Scientist: The target is Transcription regulator AsnC/Lrp ligand binding domain-containing protein.

Target sequence: MAANAYVLVNIEPAMTREVVDRLNSISGAAVREVLGPYDAVVELEAGTVEDITEIMRHRIRPINGVTNTVTCLWFTNSV

Starting antibody Fv: VH: QVQLQQPGAEVVKPGASVRLSCKASGYTFTRYFINWVKQRPGQGLEWIGNIYPGDGKTNHNEKFKSKATLTADTSSSTAYMQLSSLTSDDSAVYYCARNTYWQPYFDYWGQGTTLTVSS VL: DVQMTQSPASLSVSVGETVTITCRASENLYGVLAWYQQKQGKSPQLLVYAASELAAGVPSRFSGSGSGTQYSLKINSLQSEDFGSYYCQHEYKNRWTFGSGTKLEIK

Co-folded model of the target and the binder:
Amino acid sequence: MAANAYVLVNIEPAMTREVVDRLNSISGAAVREVLGPYDAVVELEAGTVEDITEIMRHRIRPINGVTNTVTCLWFTNSV
Amino acid sequence: QVQLQQPGAEVVKPGASVRLSCKASGYTFTRYFINWVKQRPGQGLEWIGNIYPGDGKTNHNEKFKSKATLTADTSSSTAYMQLSSLTSDDSAVYYCARNTYWQPYFDYWGQGTTLTVSS
Amino acid sequence: DVQMTQSPASLSVSVGETVTITCRASENLYGVLAWYQQKQGKSPQLLVYAASELAAGVPSRFSGSGSGTQYSLKINSLQSEDFGSYYCQHEYKNRWTFGSGTKLEIK
Repeated sequence: MAANAYVLVNIEPAMTREVVDRLNSISGAAVREVLGPYDAVVELEAGTVEDITEIMRHRIRPINGVTNTVTCLWFTNSV
Repeated sequence: QVQLQQPGAEVVKPGASVRLSCKASGYTFTRYFINWVKQRPGQGLEWIGNIYPGDGKTNHNEKFKSKATLTADTSSSTAYMQLSSLTSDDSAVYYCARNTYWQPYFDYWGQGTTLTVSS
Repeated sequence: DVQMTQSPASLSVSVGETVTITCRASENLYGVLAWYQQKQGKSPQLLVYAASELAAGVPSRFSGSGSGTQYSLKINSLQSEDFGSYYCQHEYKNRWTFGSGTKLEIK
């Protein structure tokens, strides 16, 4: 089944629009700009946990202006 | 050795429907999108849509949303595209090609099916 | 919707020459661009991804470059097997667009 994560992202202040646009272009990503200790939250869905890792390495972290990321894998809650 | 196998040709009459197949082998079928691409004779490439066999979700080029229905059979590792209400404009070569979630490119392609719509 | 126009639409050149094909987009692609080669009667094959990364097995005479709205594919010392059609491609939120194509013919 699918793997899911929230990715918390900090962005260089002058680059917010460009970075958010780049994050929004990624398949399986839903991006919200937020106020708080992080600048954006990316909800990420992929086929496997390895796919999430590869998206981080190849599509998110290389974006000029991304200064820090925290990846929070999540799972369906049960009893 | 990743392979996407497609029948070579189909001939159908205007107004009919046809179902094209793309049989995958050499990889985990449910972990890659299968994309469909149209190429009319002497023309360029046009993306139709894709399916993720792992969950059955589809995405379409809006131009083809009413024309093409995309399905997948995980037990046979085969993707299908049904084209409805065929006209001569549907005469083309149809390719299948794969990508995974992080790959913004198609790394393997089928050999294509030549569809001829004629009276 | 992104529109991508390739230049030239066709080109006649001799073996050994250097060729540059361009792909111009209606908006910034952020380096998300691939190049495909299609030989006559065959399916497309990946040459370049991420604007400049060569796919496995692709000869080093091919190179990709560009940023923003303009990208190029360069073929140094053209070989007889390089004739065919070339397409750029962009992906945005699992929507895929091909460029208009460039046909490379032997002079």

Colleague: Every structure and every gain, loss or neutral effect here is computed, not measured.

Scientist: Numbering each chain sequentially, the first step is heavy Tyr101Trp in CDR-H3, where the tyrosine rests against target Ala46. What happens?

Colleague: Predicted affinity is much higher, and this becomes the parent. The tryptophan keeps target Ala46 and adds Gly47, Asp51 and Ile55, probably because its larger ring spans from the strand to the helix. Heavy Tyr52 also settles against target Gly47, and light Asn94 against target Ser27.

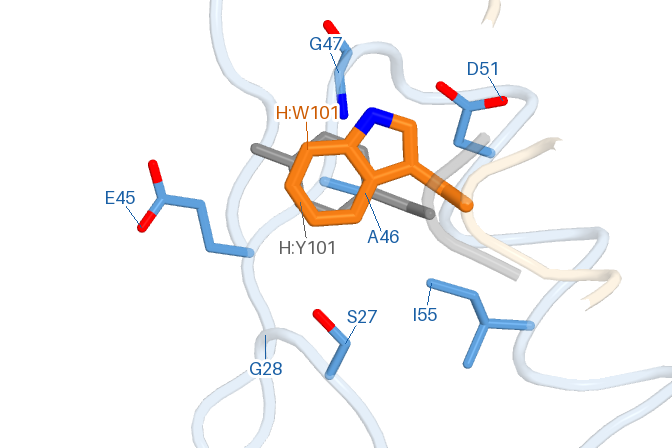
Heavy Tyr101Trp, old side chain gray and new orange, with target residues including Ala46, Gly47, Asp51 and Ile55 in blue. Only one of the repeated predictions is pictured each time, with dashes for its possible hydrogen bonds; the text follows the consensus of the predictions, so the two can differ.

Scientist: What about light Tyr30Pro + Lys93Phe? Tyr30, in CDR-L1, lies against target Glu18 and Arg22. Lys93, in CDR-L3, hydrogen-bonds to the target backbone at Asn24 and Ser25.

Colleague: Computed binding goes down sharply. No reliable pose emerges, so there are no new contacts to explain it, and neither mutation can be singled out.

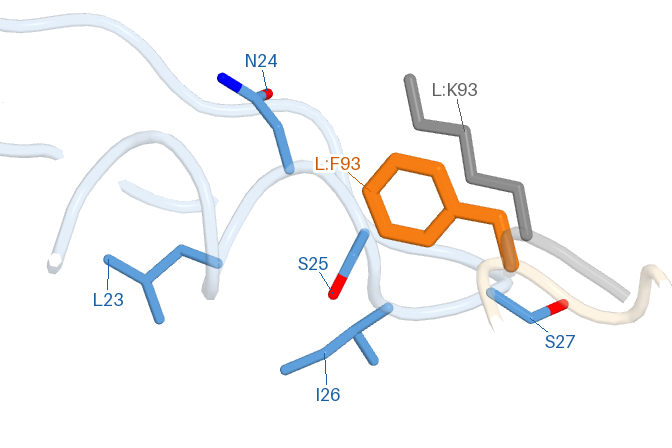
Light Lys93Phe, overlaid on the parent's pose, near target Asn24 and Ser25.

Scientist: And heavy Trp101Phe + light Tyr30Thr? The tryptophan covers target Ala46, Gly47, Asp51 and Ile55, and the tyrosine meets Glu18 and Arg22.

Colleague: The predicted effect is negative. Phenylalanine misses target Ile55, while threonine trades the tyrosine's packing for backbone hydrogen bonds to target Arg22 and Ser25. Light Glu91 also loses its salt bridge to target Arg59. Both smaller side chains may cover too little surface.

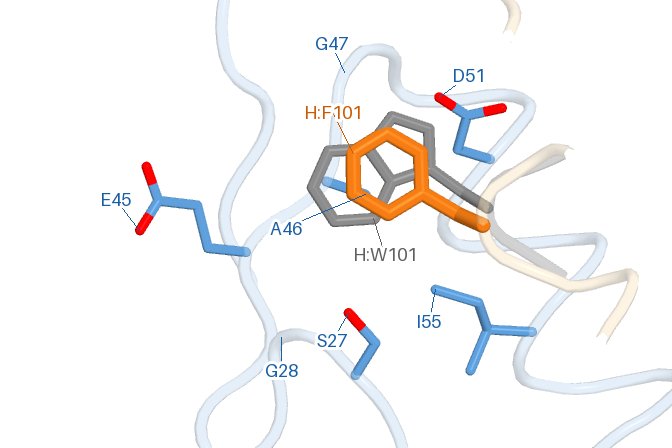
Heavy Trp101Phe with target Ala46, Gly47, Asp51 and Ile55.

Scientist: Heavy Lys57, in CDR-H2, only grazes target Glu45. What does Lys57Arg do?

Colleague: It is predicted to be harmless but no real help, so the parent stays. Arginine forms a salt bridge with target Glu45, which perhaps only repays the cost of pulling both charges from water.

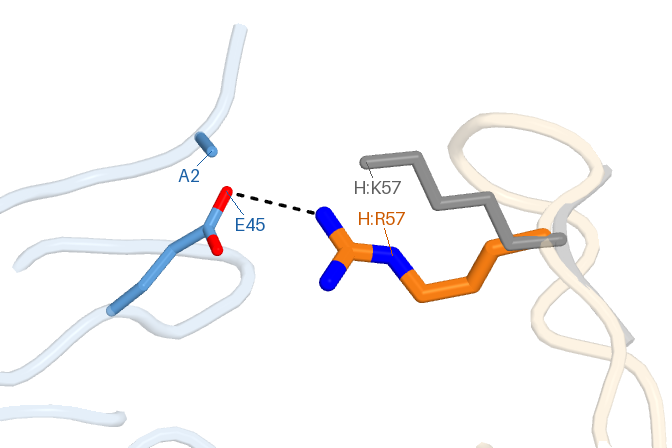
Heavy Lys57Arg with target Ala2 and Glu45.

Scientist: How does light Tyr30Gln fare alone, replacing the ring that meets target Glu18 and Arg22?

Colleague: Predicted affinity is far lower. Glutamine loses target Glu18 and hardly reaches Arg22. That suggests a flexible amide cannot replace a broad aromatic face against these long helix side chains.

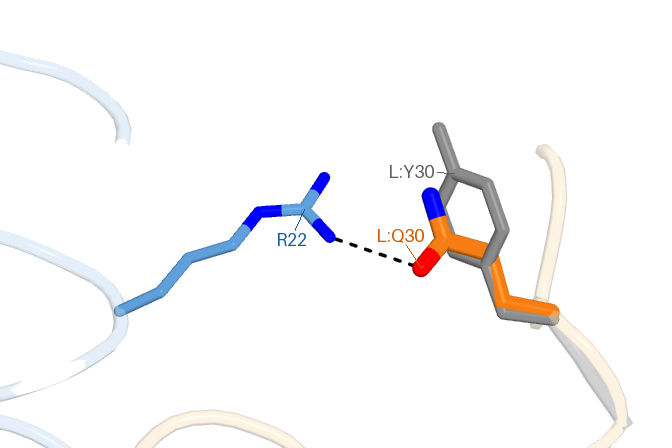
Light Tyr30Gln beside target Arg22, with the parent overlaid on the variant's pose.

Scientist: Take heavy Arg31Leu + light Tyr30Leu. The arginine, in CDR-H1, touches target Thr48 and forms salt bridges with Glu50 and Asp51. The tyrosine still meets Glu18 and Arg22.

Colleague: The pair is predicted to be very harmful, and the antibody's placement becomes uncertain. Losing both charge pairing and aromatic packing is a plausible cause, though no contacts confirm it.

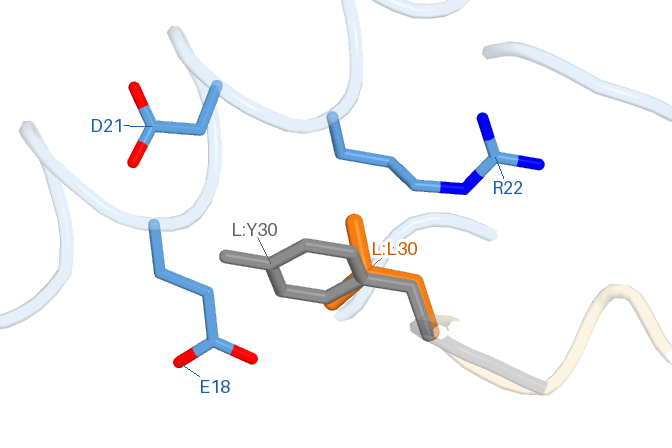
Light Tyr30Leu, overlaid on the parent's pose, with target Glu18, Asp21 and Arg22.

Scientist: What of heavy Trp101Tyr + Pro104Ala? The tryptophan stretches from target Ala46 across to Ile55, and the proline, also in CDR-H3, leans on target Arg59.

Colleague: Computed binding goes down. Tyrosine keeps target Ala46, Gly47 and Asp51 but, like phenylalanine, misses Ile55, and alanine only brushes Arg59. Heavy Arg31 loses its bridge to target Glu50, although light Tyr30 gains a hydrogen bond to target Asp21. Thinner CDR-H3 packing is the likely cost.

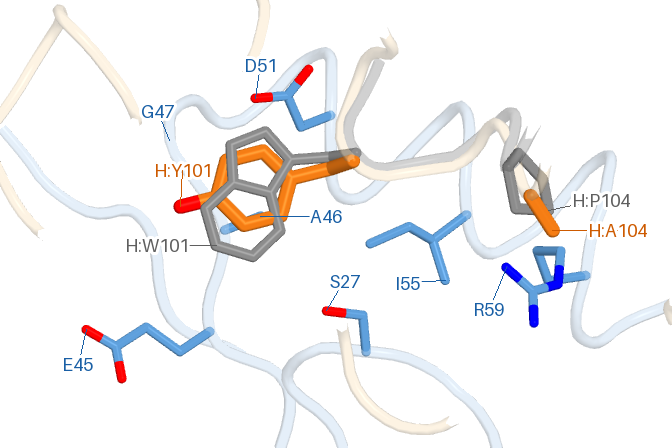
Heavy Trp101Tyr + Pro104Ala with target Ala46, Asp51, Ile55 and Arg59.

Scientist: Next is heavy Arg31Tyr + Tyr52His. The arginine pairs with target Glu50 and Asp51, while the CDR-H2 tyrosine sits against target Gly47.

Colleague: The predicted effect is strongly negative. Without a dependable model of the complex, I can only suggest that the hold around the target's Gly47 loop suffers from either mutation or both.

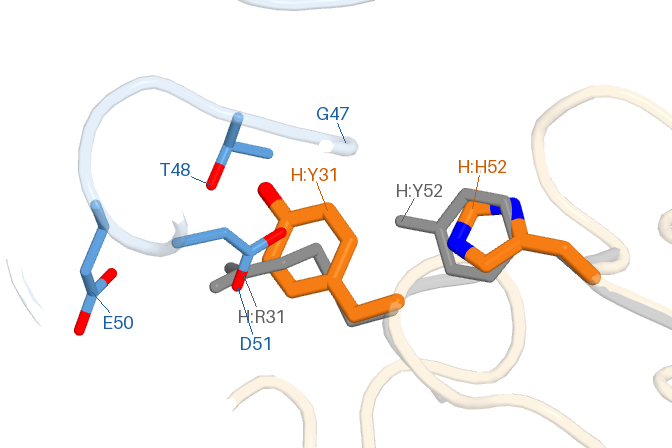
Heavy Arg31Tyr + Tyr52His, overlaid on the parent's pose, with target Gly47, Thr48, Glu50 and Asp51.

Scientist: And light Tyr30Met + Tyr92Asn? Tyr30 contacts target Glu18 and Arg22, and Tyr92, in CDR-L3, contacts target Ser25.

Colleague: Computed binding goes down a long way. Methionine retains target Arg22 but not Glu18, and asparagine still meets Ser25. Losing the ring at light position 30 could be enough, judging by glutamine, but the mutations are not separated here.

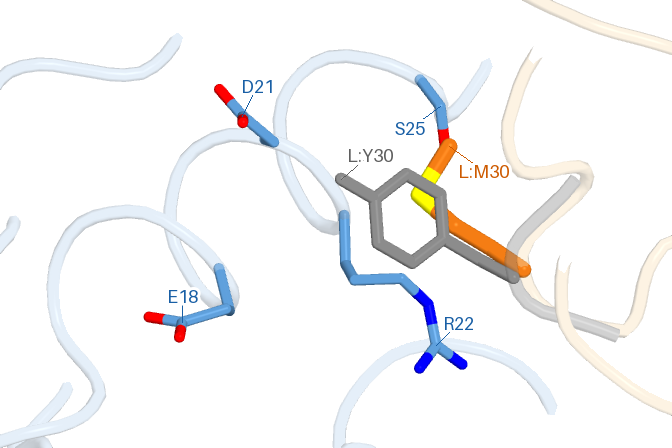
Light Tyr30Met with target Glu18, Asp21, Arg22 and Ser25.

Scientist: Heavy Trp102, in CDR-H3, lies along a target helix at Glu54, Ile55 and His58. What comes of Trp102His?

Colleague: Predicted affinity is lower. Histidine touches the same residues, so the contacts alone don't explain it. Its smaller, more polar ring may bury less of the helix.

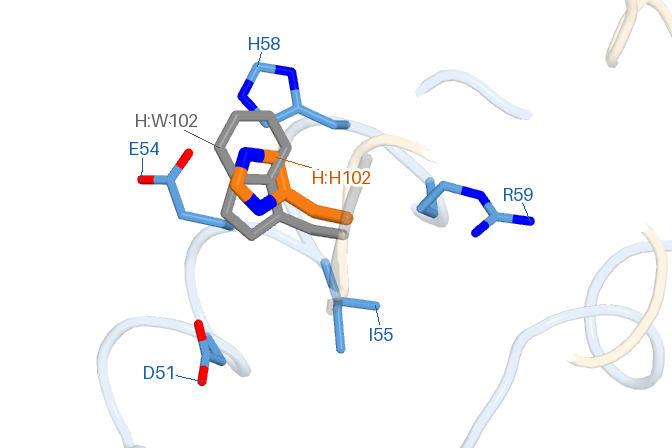
Heavy Trp102His with target Glu54, Ile55 and His58.

Scientist: How about heavy Pro53Ala + light Tyr92Arg? The CDR-H2 proline makes no lasting target contact, and the tyrosine touches target Ser25.

Colleague: This step is predicted to be helpful, and both mutations join the parent. Arginine keeps target Ser25 and adds a salt bridge to Asp21, while alanine stays off the target. Light Glu91 and the light Asn94 backbone gain hydrogen bonds to target Ser27. The new polar contacts or a shift in loop shape might contribute, and neither mutation earns the credit alone.

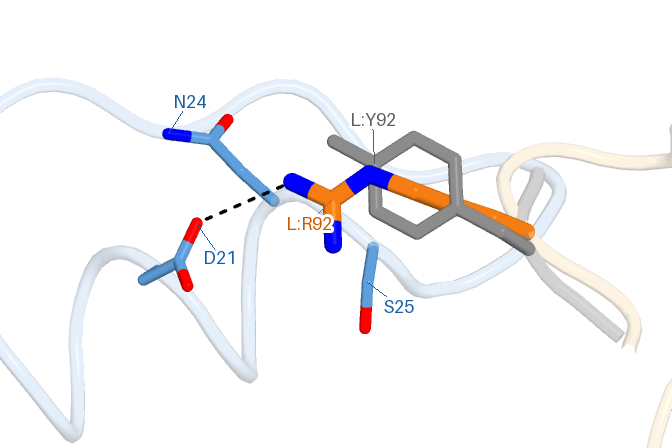
Light Tyr92Arg with target Asp21, Asn24 and Ser25.

Scientist: Then heavy Arg31Tyr + light Tyr30His? The arginine holds target Thr48, Glu50 and Asp51. The tyrosine now touches target Asp21 and Arg22, with a hydrogen bond to Asp21.

Colleague: Predicted affinity is much lower, and no trustworthy pose results. Disturbing two separate patches together may be responsible, but there are no contacts to check.

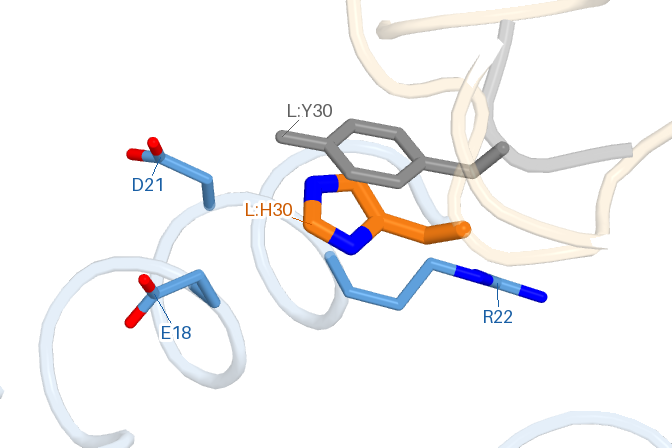
Light Tyr30His with target Glu18, Asp21 and Arg22.

Scientist: Consider heavy Arg31His + light Arg92Ser. The heavy arginine bridges to target Glu50 and Asp51, and the light one to target Asp21.

Colleague: Computed binding is essentially unchanged, and the parent is kept. Those bridges all disappear, histidine retains target Thr48, and serine just skims Ser25. Heavy Trp101 gains contact with target Ser27, which may compensate, or the bridges may simply be worth little.

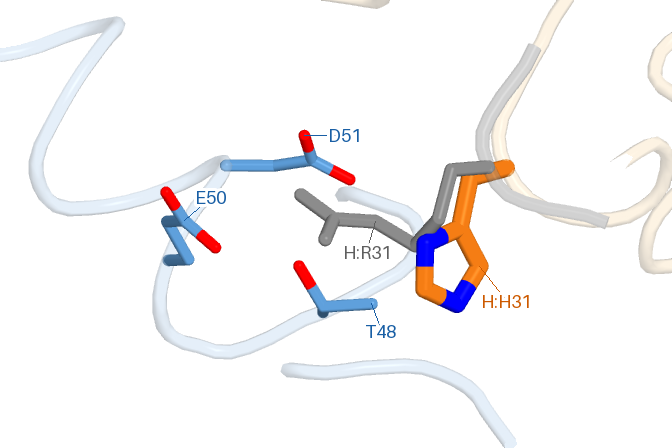
Heavy Arg31His with target Thr48, Glu50 and Asp51.

Scientist: What does heavy Phe106Leu + light Asn94Tyr do? The CDR-H3 phenylalanine has no consistent target contact. The CDR-L3 asparagine touches target Ser27 and hydrogen-bonds to it through its backbone.

Colleague: Computed binding goes up, making this the parent. Tyrosine keeps those contacts, lies against target Gly28 and hydrogen-bonds to its backbone. Leucine stays off the target. Light Lys93 adds a backbone hydrogen bond to target Ser27, while light Glu91 loses its bridge to target Arg59. Glycine leaves the backbone open to a flat ring, which may explain the gain, though an indirect effect of leucine remains possible.

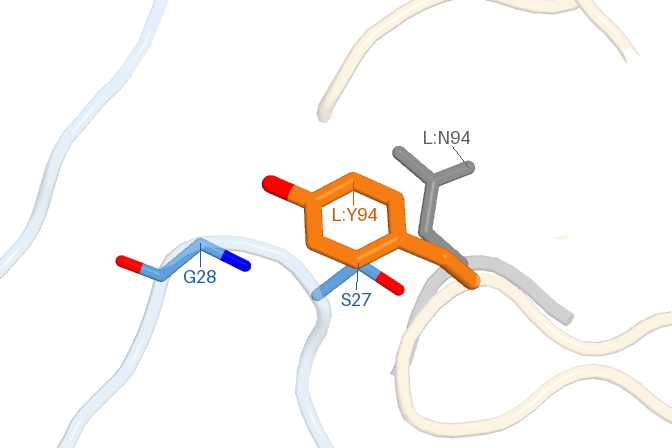
Light Asn94Tyr with target Ser27 and Gly28.

Scientist: And heavy Pro104Gly + light Tyr30Ile? The proline rests on target Arg59. The tyrosine meets target Asp21 and Arg22, with a backbone hydrogen bond to the latter.

Colleague: Together they are predicted to be harmful. Glycine lets go of target Arg59, and isoleucine touches Asp21 and Ser25 but not Arg22. Heavy Trp102 gains a backbone hydrogen bond to target Arg59 but loses Asp51. A looser CDR-H3 and the missing ring could both matter.

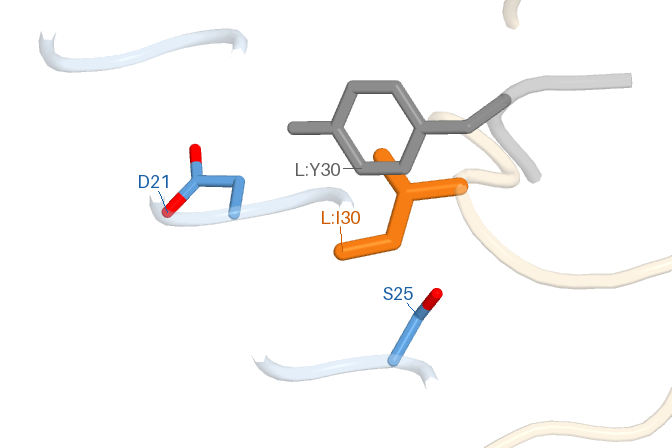
Light Tyr30Ile near target Asp21 and Ser25, with the parent overlaid on the variant's pose.

Scientist: Which design comes out best?

Colleague: The one carrying heavy Pro53Ala + Tyr101Trp + Phe106Leu and light Tyr92Arg + Asn94Tyr. Its predicted affinity is far higher than the starting antibody's, and its interface is modelled with confidence.

Its sequence: VH: QVQLQQPGAEVVKPGASVRLSCKASGYTFTRYFINWVKQRPGQGLEWIGNIYAGDGKTNHNEKFKSKATLTADTSSSTAYMQLSSLTSDDSAVYYCARNTWWQPYLDYWGQGTTLTVSS VL: DVQMTQSPASLSVSVGETVTITCRASENLYGVLAWYQQKQGKSPQLLVYAASELAAGVPSRFSGSGSGTQYSLKINSLQSEDFGSYYCQHERKYRWTFGSGTKLEIK

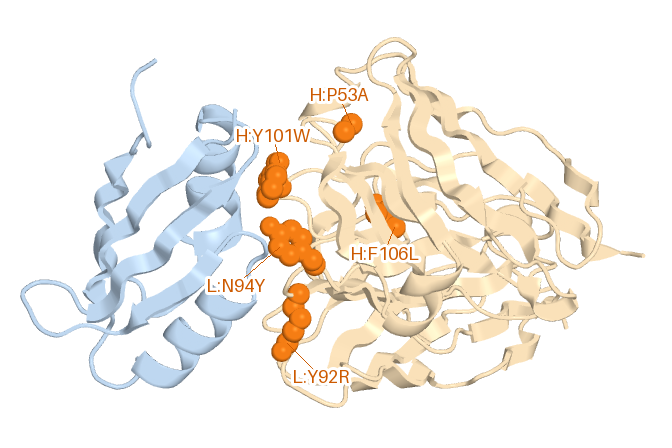
The whole final complex, target pale blue and antibody pale orange, with side chains that differ from the start as orange spheres.

Scientist: So what does this target want from a binder?

Colleague: The predictions favor broad aromatic side chains. The clearest cases, each backed by a single mutation, are heavy Trp101 reaching from target Ala46 to Ile55, heavy Trp102 along the helix at target Glu54, Ile55 and His58, and light Tyr30 against target Arg22.

Paired mutations give weaker support to light Tyr94 over target Ser27 and Gly28, heavy Pro104 against target Arg59, and heavy Tyr52 on target Gly47. Light Glu91 and the light Lys93 backbone add hydrogen bonds around target Ser25 and Ser27.

Salt bridges seem less decisive, since adding one at heavy 57 changes little, as does the step removing those at heavy 31 and light 92. Heavy 31 appears to accept arginine or histidine, whereas leucine and tyrosine occur there only in pairs with much lower predicted affinity. Above all, the predictions favor keeping both heavy tryptophans and light Tyr30, and avoiding smaller or non-aromatic replacements for them.